The surface that this minibinder covers on its target, a TerB family tellurite resistance protein from Sphingobacteriaceae, is mostly helical, with exposed isoleucines and a tryptophan set among acidic and basic side chains.

Target sequence: MLKRDSLTAQMQQLSHTLAKVKRLIIEDHEPKALEEVIYTLEHYYGTSQKALVAISTDVFMDQIREQAYKAEELNMLAAFLDELAGLNDDEETRKNLWAKVIALYDFIEEEFQTLSFDHIARRNILVRALGME

Starting binder, 71 residues: SLTYEDVADDLEKYKDIIGDPELVKLLEKVVKIWIRRAEPAEIIREKLKLAVEYVKKNGPDKQKILEMLYQ

In silico complex, binder last:
Amino acid sequence: MLKRDSLTAQMQQLSHTLAKVKRLIIEDHEPKALEEVIYTLEHYYGTSQKALVAISTDVFMDQIREQAYKAEELNMLAAFLDELAGLNDDEETRKNLWAKVIALYDFIEEEFQTLSFDHIARRNILVRALGME
Amino acid sequence: SLTYEDVADDLEKYKDIIGDPELVKLLEKVVKIWIRRAEPAEIIREKLKLAVEYVKKNGPDKQKILEMLYQ
């Protein structure tokens, strides 16, 4: 049953988890929010904060191109990396993760020709924040 | 140009208008989250103005203000 609608069900679950993460942050439950983000990165995307920070954006995008993710999966990955960045006090870690978020949004637009006002707006905010005009 | 210090100053001035200590704490938290996420100071100012105008008209309804700000 779930196997037949696996991608749709998985995206709905990720969307629910993302909403939970945002709520936990506002409620001052940041350690729990971080646990949810880390679990998602590990179990759906097969990565970790340590692994992500250890590689350049170019290497990260090479890995992304090899995985054949759908646009929806990449949109959710970008959202979880953005939440992970926001949960970090370390400026260098935030900038490292934000560069990857920008690269993901650029790849999604280029490869799938999909446009979301929210994602375009967020991408532009991050580009300005990193001085990447 | 507008800075995050200007936004913090705005929130201090708004505390008396808001009145409700729990809503003040919520807005302080939300502003810190927005700053950490690099939201432009101008956008944060506009969102705070919306929250204050709601409070002036309708009272300090914490849930409604969250819904309004997190559309």

All structures and outcomes described here are computed predictions, and real binding may differ.

At the start, the binder's second helix supplies most of the contacts. Its Lys29, Arg36 and Arg37 form salt bridges with the target's Asp28, Glu30 and the Asp82–Glu83 pair, respectively, while its Ile33 rests on target Ile25 and Ile26. In the following loop, binder Ala38, Glu39 and Pro40 meet target Trp98, Arg122 and Ile125. From the fourth helix, binder Tyr70 reaches target Ile26. Each candidate is made from and compared with the working design, the best one so far.

The first candidate, L26A/R37N, leaves predicted binding essentially unchanged and is not kept. Binder Leu26 only grazes target Ile26, so alanine gives up little. Asn37 loses the salt bridges to target Asp82 and Glu83 but keeps a hydrogen bond from its backbone to target Arg122, and no longer puts a positive charge beside that arginine. The binder also shifts, its Ile33 leaving target Ile26 and its Arg36 pairing with target Asp89. Gains and losses may cancel.

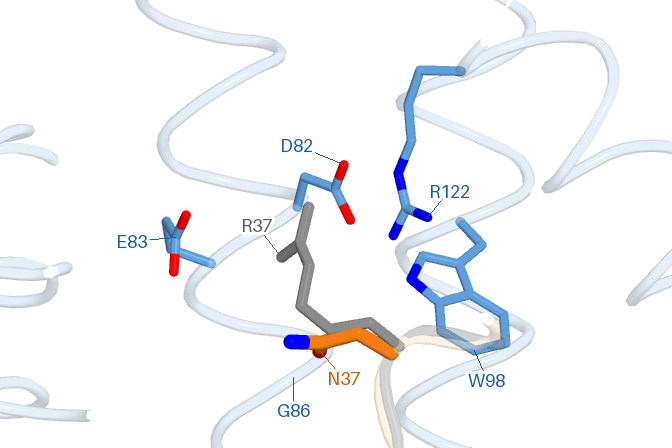
R37N with target Asp82, Glu83, Gly86, Trp98 and Arg122; in close-ups the old side chain is gray, the new one orange and target residues blue. These views use one predicted model apiece and draw its polar contacts as dashes; the text counts only contacts that most of the models share.

With I33V/R37Q, predicted binding is again about level, and the starting design stays. Gln37, like asparagine, retains only the backbone bond to target Arg122. The shorter Val33 holds target Ile25 but releases Ile26, which binder Val30 now covers. Binder Arg36 gains a salt bridge to target Asp89 as binder Glu39 loses its own to Arg122, so neighbors again appear to compensate.

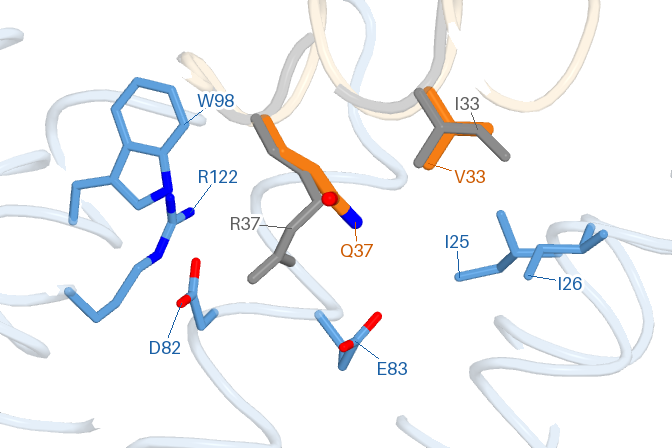
R37Q and I33V with target Ile25, Ile26, Asp82, Glu83, Trp98 and Arg122.

L26Q/A51V is predicted to boost binding and becomes the working design. Where leucine made a glancing contact, the amide of binder Gln26 forms a hydrogen bond to the backbone of target Ile26. Binder Arg36 engages target Asp89 and Arg94, although it no longer lies against Gly86, and binder Ile33 leaves target Ile26. Val51, in the binder's third helix, has no lasting contact with the target. Gln26 is thus the likelier contributor, but the two mutations are not tested apart.

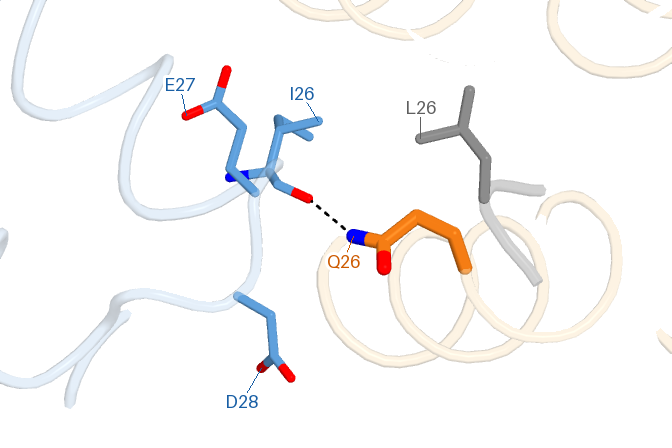
L26Q with target Ile26, Glu27 and Asp28.

K29H/Q63L is expected to hurt and is dropped. Binder His29 still lies against target Asp28 and adds a hydrogen bond to the backbone of target Ile25, but the mostly neutral ring does not reproduce lysine's salt bridge. Leu63 loses glutamine's faint contact with target Glu27, and binder Leu66 comes off target Ile26. The missing charge pair is a plausible cause, though either mutation could contribute.

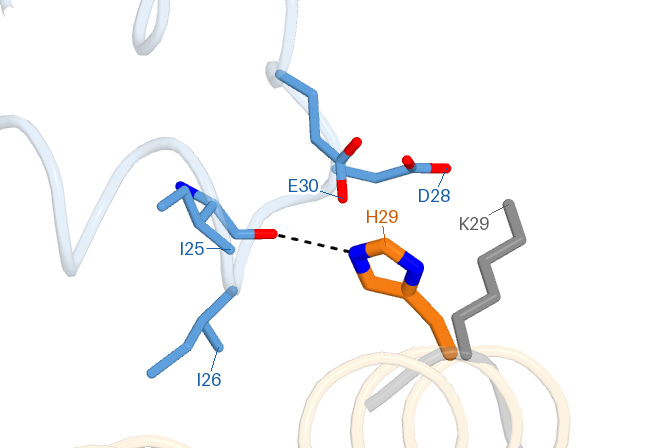
K29H with target Ile25, Ile26, Asp28 and Glu30.

For I33V/E39P, predicted binding is sharply reduced, and neither mutation is kept. The binder can no longer be placed reliably on the target. In the working design, Ile33 sits on target Ile25 and Glu39 merely brushes target Arg122. Since Val33 is tolerated in an earlier pairing, suspicion falls on proline, which may distort the loop by restricting the backbone just before binder Pro40.

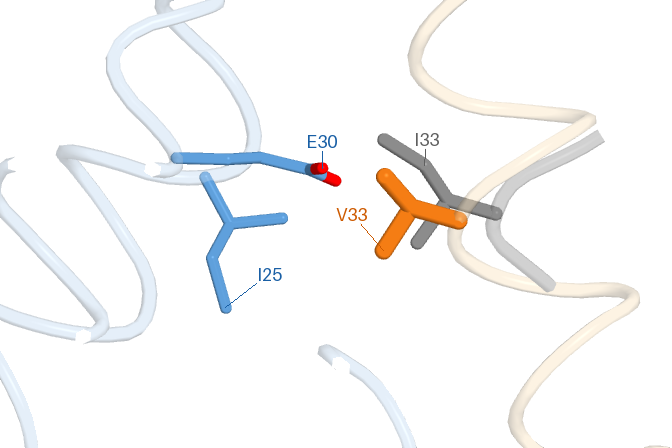
I33V with target Ile25 and Glu30.

The single mutation Q26Y improves predicted binding and is carried forward. Binder Tyr26 makes a hydrogen bond to the backbone of target Ile26, as glutamine does. The new contacts arise in the binder's fourth helix, where Leu66 settles against target Glu27 and Leu69 against target Ile26. The larger side chain may help indirectly, by altering how the helices sit.

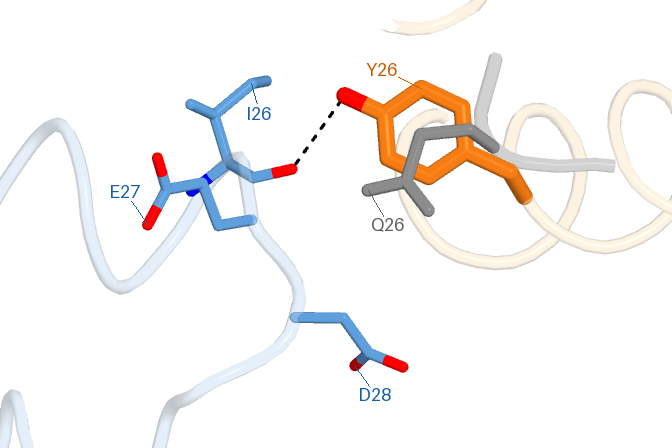
Q26Y with target Ile26, Glu27 and Asp28.

R36G/E39D is predicted to diminish binding greatly and is rejected, with no dependable bound arrangement emerging. In the working design, Arg36 bridges target Glu30 and Asp89, donates a hydrogen bond to the backbone of target Gly86, and lies along target Arg94, to which its own backbone also bonds. Glycine removes that whole side chain and may loosen the helix. Asp39 meanwhile shortens the binder's reach toward target Arg122, so the damage may be shared.

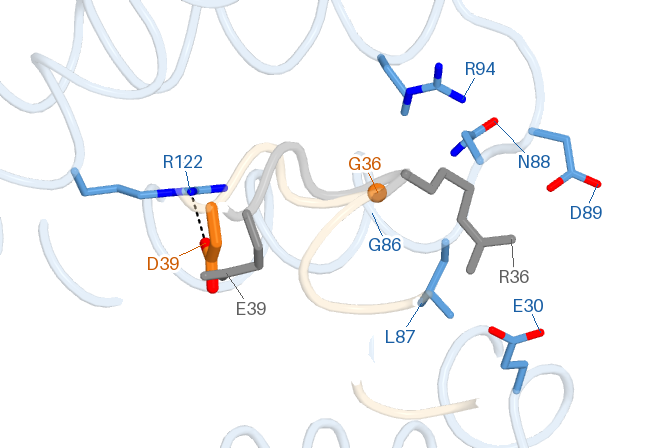
R36G and E39D with target Glu30, Gly86, Leu87, Asn88, Asp89, Arg94 and Arg122.

L69V reduces predicted binding, so leucine stays. Binder Leu69 rests against target Ile26, whereas the shorter valine scarcely reaches it, and binder Val30 loses its contact there too. Thinner hydrophobic cover on this isoleucine probably outweighs a new contact between binder Arg36 and target Gly86.

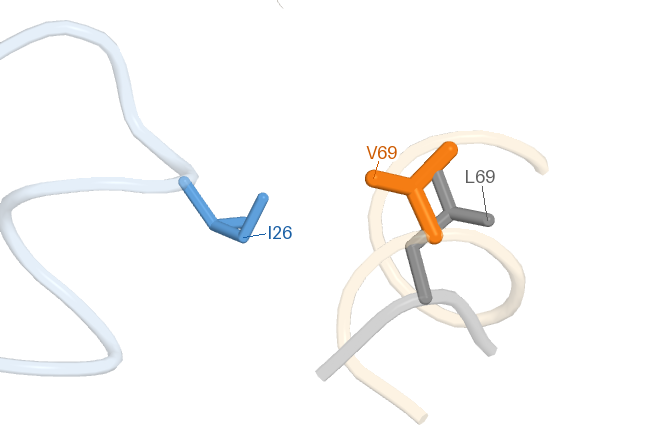
L69V with target Ile26.

At the same position, L69F is expected to hurt badly and is also discarded. Despite its size, phenylalanine makes only marginal contact with target Ile26, although binder Tyr26 now leans on that residue. With both a smaller and a larger hydrophobic group falling short, the site appears to favor leucine's shape. The contacts do not explain why this loss is so large.

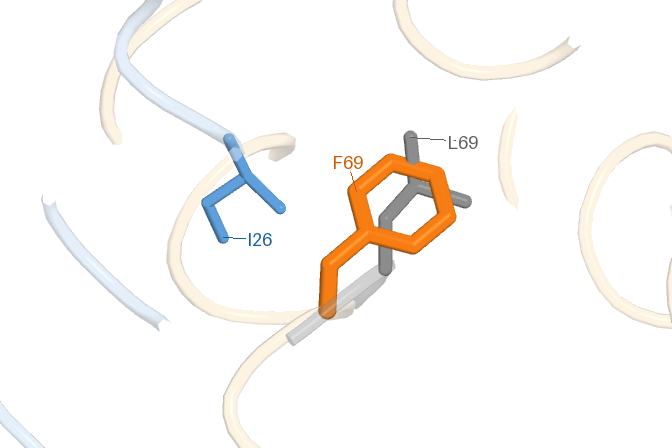
L69F with target Ile26.

Predicted binding falls steeply with K29V, which is not adopted. Binder Lys29 both lies against target Asp28 and pairs with its charge, while valine only skims target Ile25 and Ile26. The disturbance spreads: binder Tyr26 loses its hydrogen bond, and binder Arg36 separates from target Arg94. Together with the histidine candidate, this suggests that a long, positive side chain here helps position the second helix.

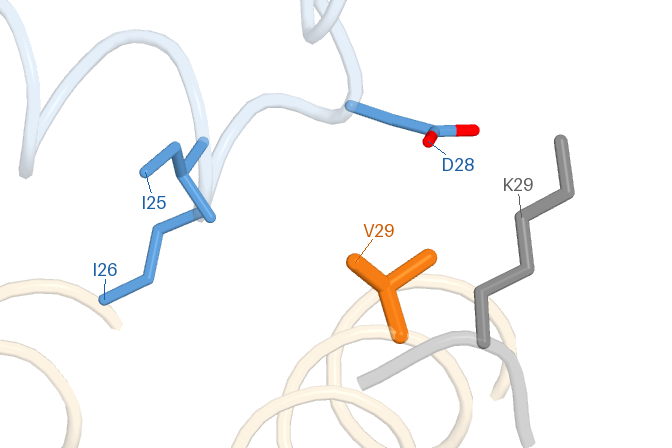
K29V with target Ile25, Ile26 and Asp28.

R36L/P40W is predicted to diminish binding severely and is set aside. No credible complex is obtained. Leucine cannot replace arginine's salt bridges to target Glu30 and Asp89, and tryptophan puts a bulky ring where the compact binder Pro40 fits against target Ile25's counterpart at the other end of the site, Ile125. Either change could be responsible.

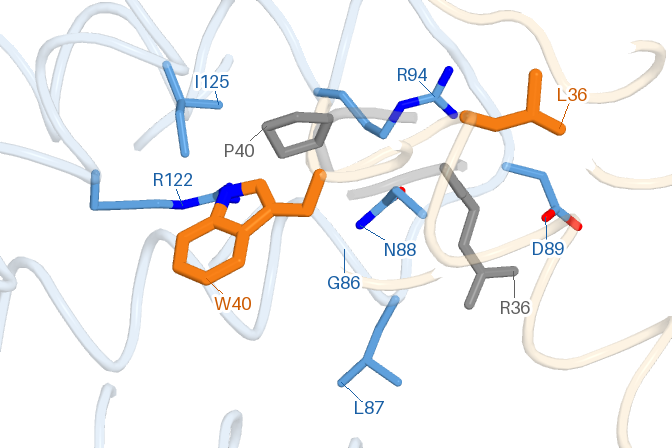
R36L and P40W, laid onto the earlier design's pose, with target Gly86, Leu87, Asn88, Asp89, Arg94, Arg122 and Ile125.

Y26H/I65V is expected to help, and both mutations enter the working design. Binder His26 preserves the hydrogen bond to the backbone of target Ile26 and also rests against target Glu27. Neither isoleucine nor valine at binder position 65 makes a persistent target contact. The added packing by histidine is the visible explanation, but an effect of Val65 within the binder cannot be excluded.

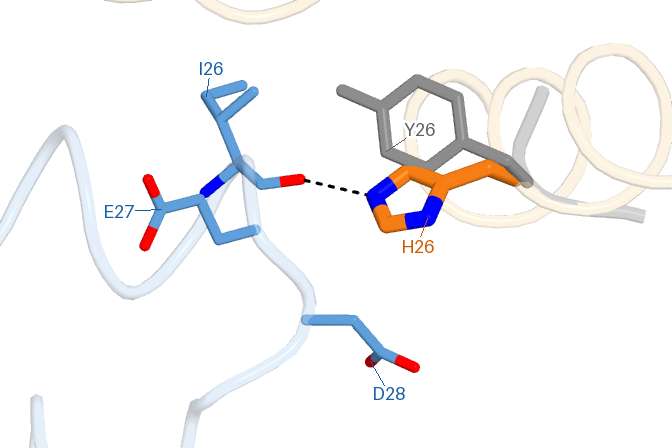
Y26H with target Ile26, Glu27 and Asp28.

With H26F/R36N, predicted binding is greatly reduced, and the working design stands. Binder Phe26 lies on target Ile26 but has no side-chain donor for its backbone. Asn36, short and neutral, makes only fleeting contacts around the target loop that arginine grips. Binder Trp34 and Tyr70 come off target Ile26, and binder Glu39 parts from target Arg122. New links from binder Lys29 to target Glu30 and from Tyr70 to the backbone of target Ala19 apparently cannot make up the difference.

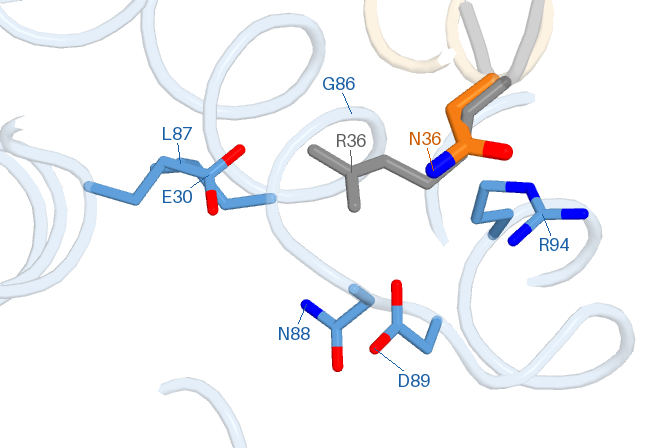
R36N with target Glu30, Gly86, Leu87, Asn88, Asp89 and Arg94.

R36F/P40K is expected to hurt severely and is rejected, again without a trustworthy placement of the binder. Phenylalanine offers bulk but no charge for target Glu30 and Asp89. Lysine replaces the proline on target Ile125 with a flexible, charged chain, in a region that already holds target Arg122. The two effects cannot be separated.

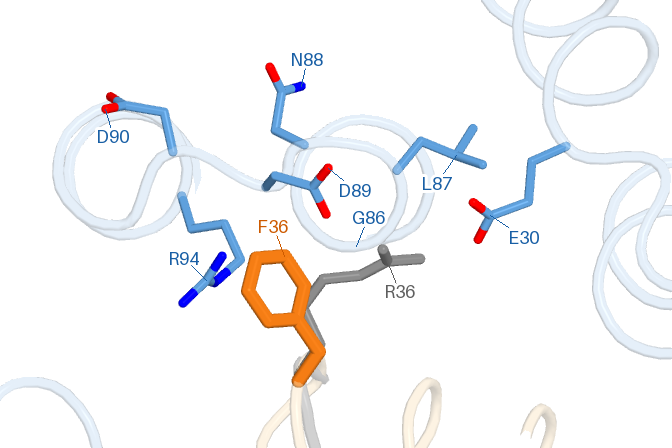
R36F, laid onto the earlier design's pose, with target Glu30, Gly86, Leu87, Asn88, Asp89, Asp90 and Arg94.

A38W leaves predicted binding about the same and is not retained. Binder Trp38 keeps alanine's contact with target Trp98 and extends to target Arg128 and Ala129. However, binder Tyr70 loses both its hydrogen bond and its packing with target Glu27, so the gain at one edge of the interface may be paid for at another.

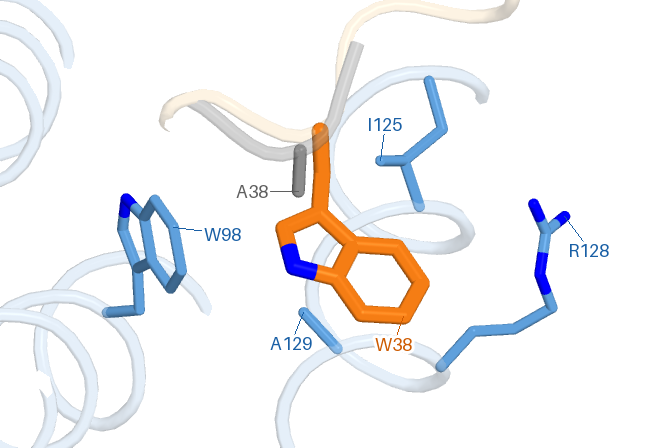
A38W with target Trp98, Ile125, Arg128 and Ala129.

After E39Q, predicted binding is effectively unchanged, and glutamate remains. The neutral Gln39 gives up the salt bridge to target Arg122 and only brushes that residue and target Ile125. The bridge therefore seems to contribute little, as is common for charge pairs that compete with water.

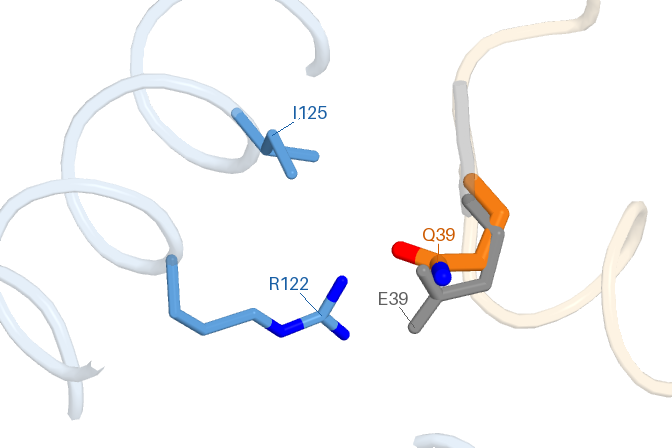
E39Q with target Arg122 and Ile125.

The best design overall is the one produced by Y26H/I65V, which differs from the start by L26H/A51V/I65V. Its predicted binding is much improved over the starting binder's, and its interface is modelled with confidence.

Final sequence: SLTYEDVADDLEKYKDIIGDPELVKHLEKVVKIWIRRAEPAEIIREKLKLVVEYVKKNGPDKQKVLEMLYQ

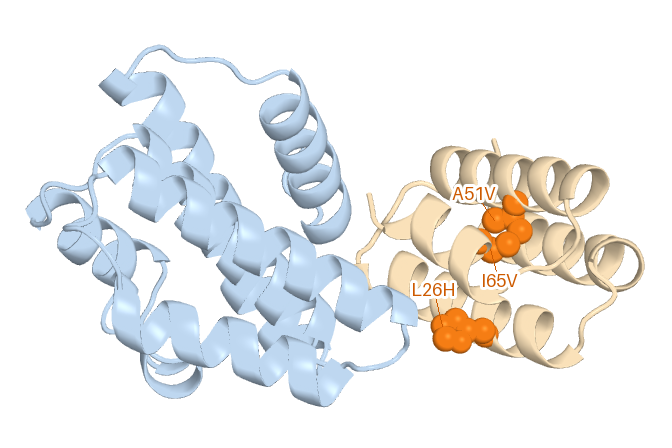
The whole final complex, with the target pale blue, the binder pale orange and the side chains that differ from the start as orange spheres.

Against this target, the predictions favor a binder helix that presents long, positive side chains to the acidic residues: Lys29 for target Asp28, and Arg36 for target Glu30, Asp89 and the Gly86 backbone. Every candidate lacking Arg36 fares far worse, although each also carries a second mutation. At binder position 26, they favor a side chain that can donate a hydrogen bond to the backbone of target Ile26, with histidine, accompanied by Val65, doing best.

Hydrophobic contacts complete the modelled interface. Binder Trp34, Leu66, Leu69 and Tyr70 surround target Ile26, while binder Ile33, Ala38 and Pro40 cover target Ile25, Trp98 and Ile125. There is some latitude at binder positions 37 and 39, where neutral amides are tolerated, and at 38, where a larger ring brings no net gain. The predictions argue against removing the charge at 29 or 36, against exchanging Leu69 for a smaller or bulkier group and, less certainly, against adding or removing proline in the loop at 39 and 40.